Substitutions in a nanobody against an Agrobacterium vitis carrier domain

A leucine near the start of a helix, preceded by an aspartate and a serine, marked the site on the target, a carrier domain-containing protein from Agrobacterium vitis. The binder was a nanobody, and both chains were numbered sequentially. All structures and binding outcomes here were computed, and none was measured.

Target sequence: MTMCDEQAQAQAQAQAQAQALVRHLIAESTEGRVDGATIEDAQGLHEFGIDSLATVSLLVSLAEKTHVDLEDFLDDLETPRSVGELVSLAKTFMLSKPIDA

Starting nanobody: EVQLVESGGGLVQPGGSLRLSCAASGYTSSIVAYGWYRQAPGKGREFVAAILLSRYTDYADSVKGRFTISRDNSKNTVYLQMNSLRAEDTAVYYCAAISRGGGVKTYWGQGTQVTVSS

Folding the sequences together gives this model.
Amino acid sequence: MTMCDEQAQAQAQAQAQAQALVRHLIAESTEGRVDGATIEDAQGLHEFGIDSLATVSLLVSLAEKTHVDLEDFLDDLETPRSVGELVSLAKTFMLSKPIDA
Amino acid sequence: EVQLVESGGGLVQPGGSLRLSCAASGYTSSIVAYGWYRQAPGKGREFVAAILLSRYTDYADSVKGRFTISRDNSKNTVYLQMNSLRAEDTAVYYCAAISRGGGVKTYWGQGTQVTVSS
């Protein structure tokens, strides 16, 4: 297994895990009114009734679930407006974890 | 446990200003974000403003340029400075806080009435 293959596997795994986690959290915020499997990256978070503070709550939950210190990301943080933007941030959190811990 | 107590509401003329305060007590080291919401009679609760870790802020479009959220960590207090008040700003204003470290939780205050009337 080459270095490039390991990076590709980690990227693909992080993408799948990020999508699953984000869809789960959004479905929970709707108390089951929206099926997580129907959520698409292009959708805006406002479509689910997720306002700015609810988005912050989701970010805190993502950081907790991925064991990331949210403070490390504040200088570059832009509040995600879409599902895809939230997935990208979740993926960034997952890839920031130590591999050898 | 976190407790939130709002203050600073009252009666004000259109175009006037008020500053709301929300004092947090209890396990305040766990708080990562505060928000303000409002609820007018017969309407649902509406997002107003949020602040994450004393730096990142966001606002509802209806209040941008008129309201400012801020926090003073030494007093465990969040503020909402409301300028250029209008009749449609009349509502009960609620403070909210998001905590972490034992699961993510949201806490709410009891609310403070703001009435904008000539």

That leucine, target L53, lay against the binder's framework Y37 and CDR3 residue I98. The starting design served as the first working design. Substituted positions always refer to the binder.

1. The first mutant changed Y to Q at position 34 in CDR1 and L to F at position 53 in CDR2. Binder Y34 had grazed target L53, while binder L53 had packed against target E71 and L74. The upshot was better predicted binding, and this became the working design. Q34 remained marginal, but F53 reached target V56, L59, L74 and L77. The ring probably filled this hydrophobic patch better, although neither substitution was tested alone.

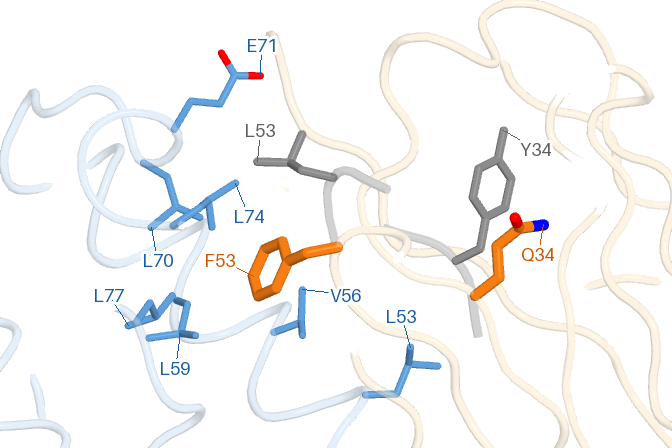
L to F at 53 and Y to Q at 34 near target L53, V56, L59, L74 and L77, with old side chains gray, new ones orange and target residues blue. In every panel, a dashed line is a polar contact in that particular model; a bond that most other predictions lack is treated as absent in the text.

2. Next came F to W at position 53 and R to K at position 100 in CDR3. F53 had occupied the hydrophobic patch, and R100 had touched target V60 and paired with target D69. In summary, the change was predicted to be neutral, and it was not kept. W53 traded target L59 for L70, while K100 paired with target E71. Preserving a ring and a positive charge may have preserved the fit.

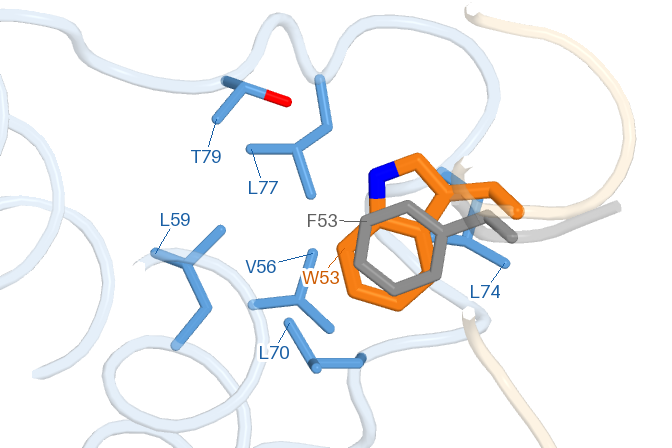
F to W at 53 among target V56, L59, L70, L74 and L77.

3. This mutant carried Y to M at position 56 in CDR2 and I to V at position 98. Y56 had hydrogen-bonded to the backbone of target L77, and I98 had rested on target L53 and V56. For binding, the pair was computed to be beneficial, and it entered the working design. M56 lay against target E78, and V98 against target L53 and S57. Binder R55 gained hydrogen bonds to the backbone of target L74 and L77, and binder V104 gained a backbone hydrogen bond to target E64. Slimmer side chains may have let the loops settle closer.

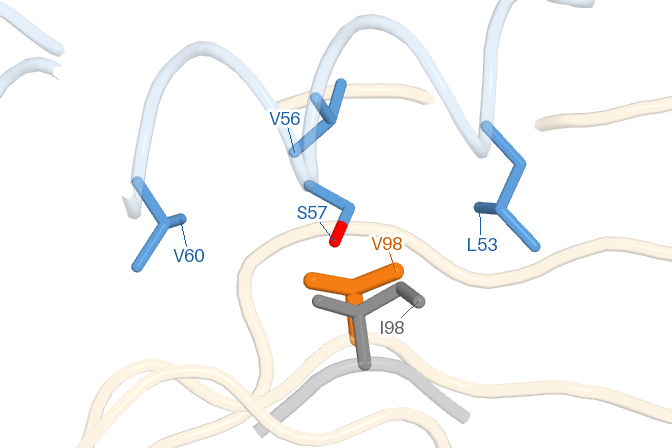
I to V at 98 beside target L53, V56, S57 and V60.

4. CDR3 received R to T at position 100, G to R at position 101 and G to D at position 103. R100 had touched target V60 and formed salt bridges with target D69 and E71. G101 had no steady contact, and G103 had brushed target E64. The mutant was predicted to gain affinity and became the working design. T100 packed on target L70 and hydrogen-bonded to target E71, while R101 and D103 made no lasting contact. Binder K105 took over from V104 against target V60, so a loop rearrangement may have outweighed the lost salt bridges.

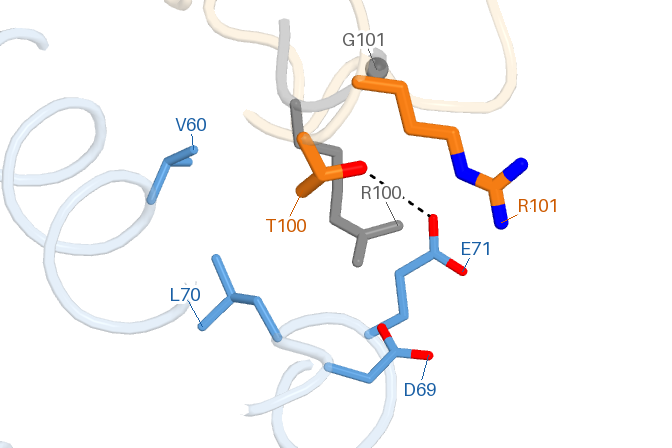
R to T at 100 and G to R at 101 near target V60, D69, L70 and E71.

5. The substitutions were G to F at position 35 in CDR1 and T to M at position 100. G35 had barely reached target L53, and T100 had engaged target L70 and E71. Binding was expected to be far weaker than the working design's, and the mutant was dropped. No reliable pose emerged. A ring replacing glycine may have crowded target L53, and methionine lacked the threonine hydroxyl.

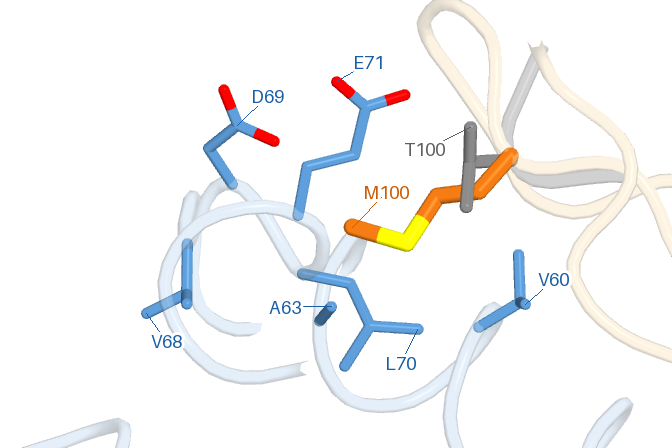
T to M at 100, laid onto the earlier design's pose, near target V60, D69, L70 and E71.

6. This mutant combined Q to Y at position 34 with D to L at position 58 in CDR2. Q34 had skimmed target L53, and D58 had hydrogen-bonded to target S52. In the model, the pair appeared to compromise binding severely, and it was set aside. The pose shifted, with Y34 still marginal and L58 against target S52 and T79. A nonpolar side chain probably suited the serine hydroxyl poorly, though the restored tyrosine could have contributed.

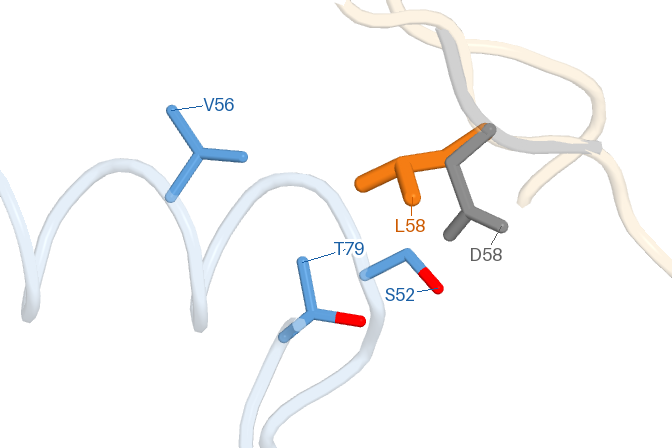
D to L at 58 near target S52, V56 and T79, with the old binder laid onto the new pose.

7. The changes were S to E at position 54 in CDR2, M to Y at position 56 and D to G at position 103. Only M56 had held a steady contact, with target E78. The result was worse predicted binding, so the working design stood. Y56 hydrogen-bonded to the backbone of target L74 and L77, while E54 and G103 stayed free. Binder V32, A50 and F53 each lost some packing, which may have cost more than the new bonds supplied.

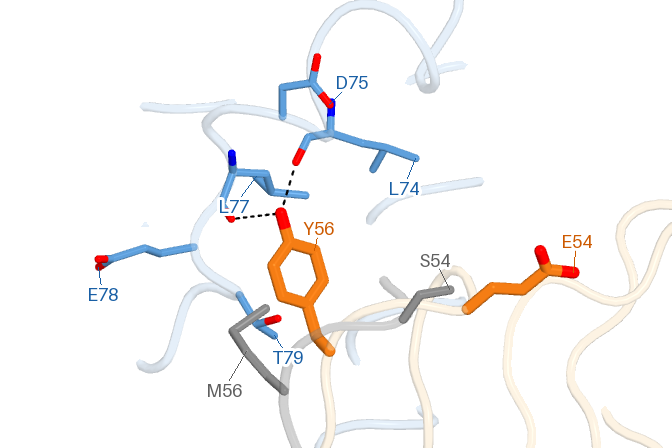
M to Y at 56 and S to E at 54 near target L74, D75, L77 and E78.

8. This mutant had A to Q at position 33 in CDR1, G to N at position 35 and D to E at position 58. A33 had packed on target V56, G35 had grazed target L53, and D58 had bonded to target S52. Overall, this was a large predicted setback, and it was discarded. The complex could not be modelled with confidence. Every side chain grew, suggesting too little room along the target helix.

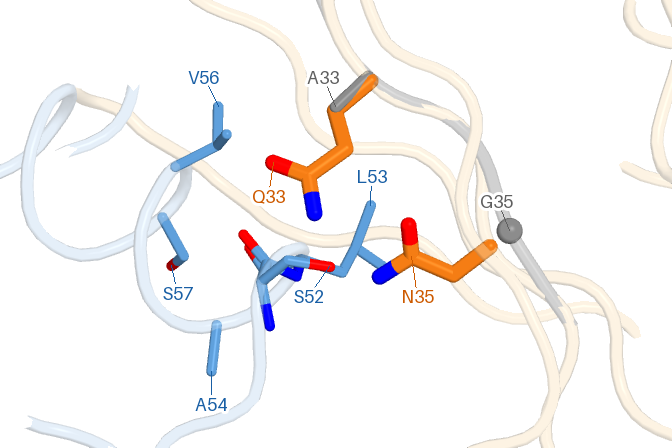
A to Q at 33 and G to N at 35, laid onto the earlier design's pose, near target S52, L53, V56 and S57.

9. Next were F to G at position 53, M to Y at position 56 and T to I at position 106 in CDR3. F53 had covered the hydrophobic patch and target T79, M56 had touched target E78, and T106 had brushed target S57. As far as predicted binding went, the set was detrimental and was not adopted. G53 made no steady contact, Y56 barely met target T79, and I106 packed on target S57. Emptying the patch was a likely cost, although Y56 had also appeared in mutant 7.

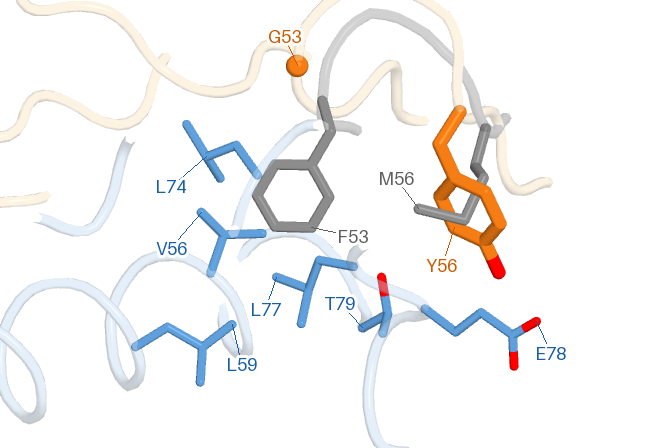
F to G at 53 and M to Y at 56 near target V56, L59, L74, L77 and E78.

10. This mutant changed L to S at position 52 in CDR2, V to Y at position 98 and K to A at position 105 in CDR3. L52 had packed on target S52, L53, V56 and T79, and V98 on target L53, V56 and S57. K105 had lain across target V60 and S61 and paired with target E64. The mutant was predicted to lose much of its affinity and was rejected. It had no dependable pose. Lost packing, crowding at 98 and the removed charge were all plausible causes.

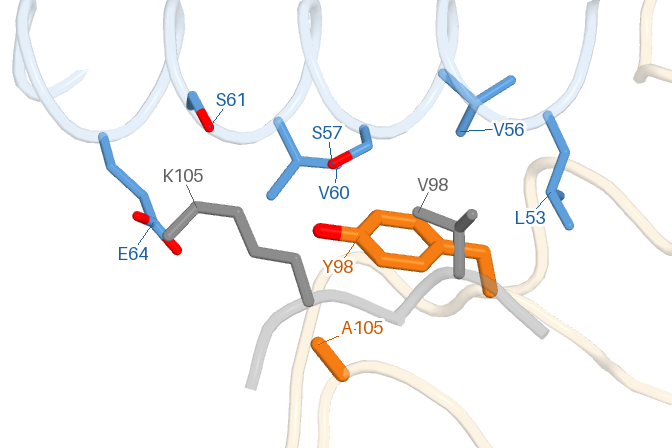
V to Y at 98 and K to A at 105 near target L53, V56, V60 and E64.

11. The substitutions were S to G at position 54, T to Y at position 100 and D to G at position 103. Of these, only T100 had steadily engaged the target, at L70 and E71. Binding was expected to be on par with the working design, which was retained. Y100 spread over target V60, L70, E71 and L74, both glycines stayed free, and binder R101 paired with target D69 and E71. Binder Y37 and L52 lost their packing on target L53, perhaps cancelling those gains.

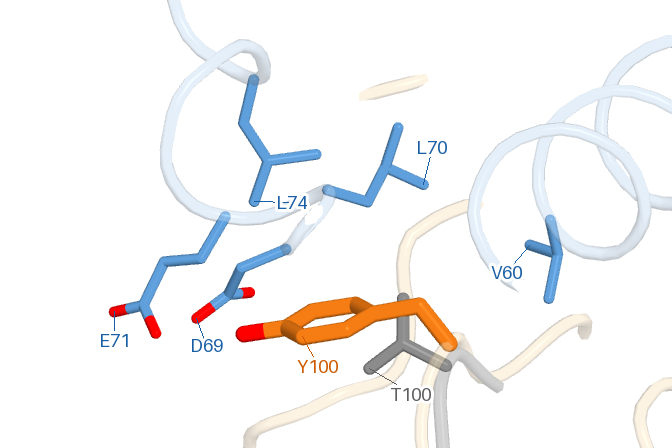
T to Y at 100 among target V60, D69, L70, E71 and L74.

12. This mutant paired S to N at position 30 in CDR1 with T to S at position 106. The old residues had only brushed target E71 and S57, respectively. The pair appeared neutral in the calculation and was not carried forward. N30 hydrogen-bonded to target E71, and S106 remained marginal. A bond at the rim probably added little because water competes for such groups.

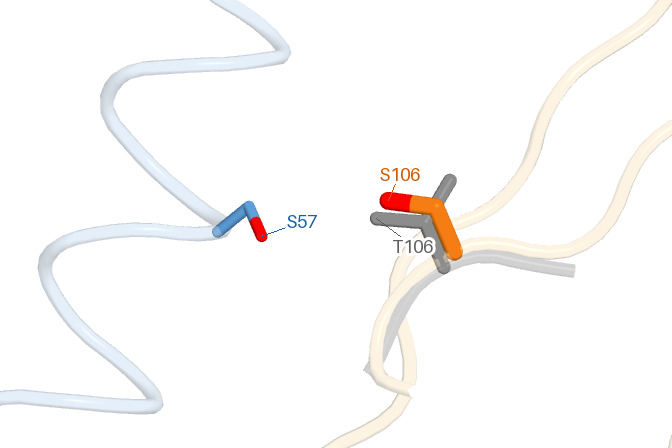
T to S at 106 beside target S57.

13. The changes were A to Q at position 33 and A to T at position 96 in CDR3. A33 had rested on target V56, and A96 had just reached target L53. The outcome was much worse predicted binding, and the working design stayed. No trustworthy pose was found. Q33 had also featured in mutant 8, which hinted at tight space beside target V56, though T96 could have interfered too.

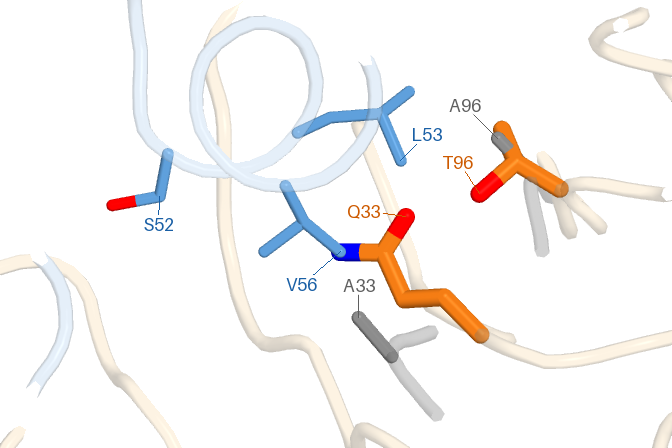
A to Q at 33 and A to T at 96 near target S52, L53 and V56.

14. Next came S to N at position 29 in CDR1 and F to Y at position 53. S29 had skimmed target E71, and F53 had filled the hydrophobic patch. In sum, the predicted effect was neutral, and neither substitution was kept. N29 stayed peripheral, while Y53 held target V56, L74 and L77, lost L59 and hydrogen-bonded to T79. The patch again seemed to accept another aromatic ring.

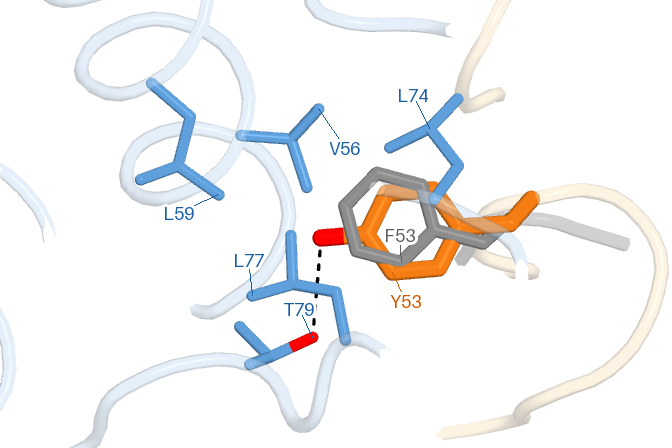
F to Y at 53 among target V56, L59, L74, L77 and T79.

15. This mutant carried S to R at position 29 and D to H at position 58. S29 had grazed target E71, and D58 had bonded to target S52. Where binding was concerned, the pair was computed to be neutral, leaving the working design unchanged. R29 found no steady partner, and H58 packed on target S52 without the hydrogen bond. That bond therefore seemed dispensable, at least with a polar replacement.

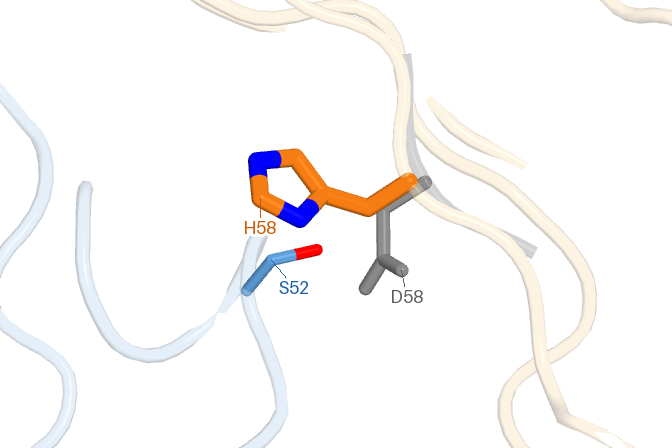
D to H at 58 beside target S52.

16. The substitutions were L to I at position 52, F to M at position 53 and V to H at position 98. Together, the old residues had covered target L53, V56 and the adjoining patch. The mutant was predicted to lose affinity heavily and was dropped. I52 kept only target S52 and V56, and M53 only target L74 and L77. H98 kept the packing at its position and hydrogen-bonded to the backbone of target L53. Thinner CDR2 packing or a polar ring in nonpolar surroundings may have been responsible.

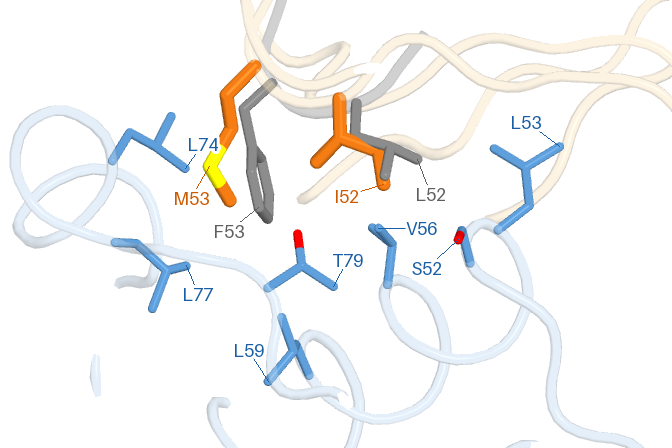
F to M at 53 and L to I at 52 near target S52, L53, V56, L74 and L77.

17. This mutant combined G to L at position 35, L to D at position 52 and T to S at position 106. G35 and T106 had barely met target L53 and S57, respectively, while L52 had spanned target S52, L53, V56 and T79. Far weaker binding than the working design's was expected, and the mutant was set aside. Its pose remained uncertain. Since S106 had been tolerated in mutant 12, bulk at 35 or a buried charge at 52 seemed the likelier cause.

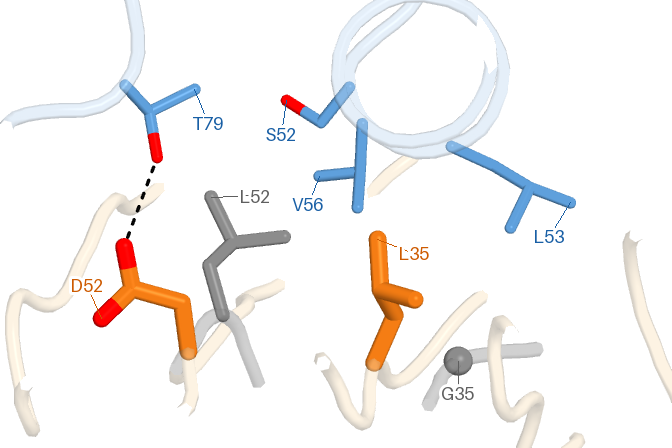
L to D at 52 and G to L at 35 near target S52, L53, V56 and T79.

18. The changes were L to V at position 52 and M to W at position 56. L52 had reached from target S52 to T79, and M56 had lain on target E78. By the prediction, the pair appeared to weaken binding sharply, and it was not kept. V52 touched only target V56, W56 packed on target T79, and binder R55 lost its bond to the backbone of target L77. Valine was probably too short, and tryptophan may have displaced its neighbours.

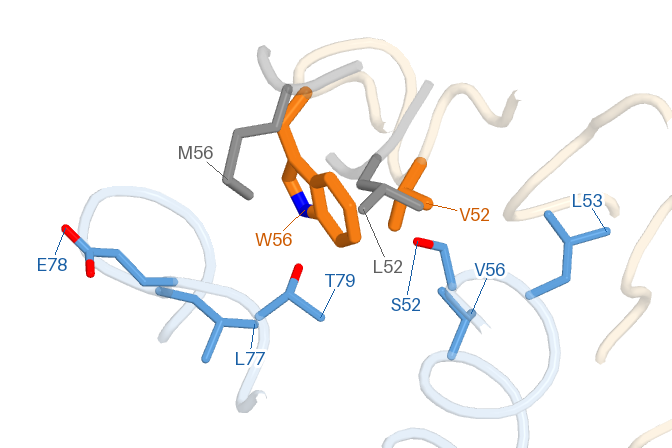
L to V at 52 and M to W at 56 near target S52, L53, V56, E78 and T79.

The best design was mutant 4, which also carried the substitutions of mutants 1 and 3. It was predicted to bind far better than the start, with a confidently modelled interface.

Final nanobody: EVQLVESGGGLVQPGGSLRLSCAASGYTSSIVAQGWYRQAPGKGREFVAAILFSRMTDYADSVKGRFTISRDNSKNTVYLQMNSLRAEDTAVYYCAAVSTRGDVKTYWGQGTQVTVSS

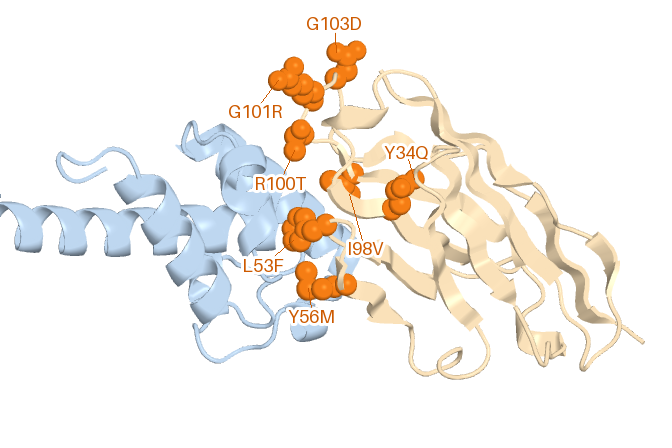
The whole final complex, with the target pale blue, the binder pale orange and side chains that differ from the start as orange spheres.

The predictions favored close nonpolar packing around target L53 and V56, supplied by binder L52 and V98 with small residues at 33 and 35. They favored an aromatic ring at binder 53 against target V56, L74 and L77, where F, W and Y fared similarly, and methionine over an aromatic at binder 56. Around that core, binder Y37 bonded to target D51, R55 to the backbone of target L74 and L77, and K105 to target E64. Binder 58 accepted D or H beside target S52, and binder 100 accepted T or Y beside target L70 and E71.

Substitutions came in groups, so individual effects remained inferences. The predictions argued against enlarging binder 33 or 35, replacing L52, putting a ring at 98 or removing the ring at 53. Extra polar contacts at the rim brought no predicted gain.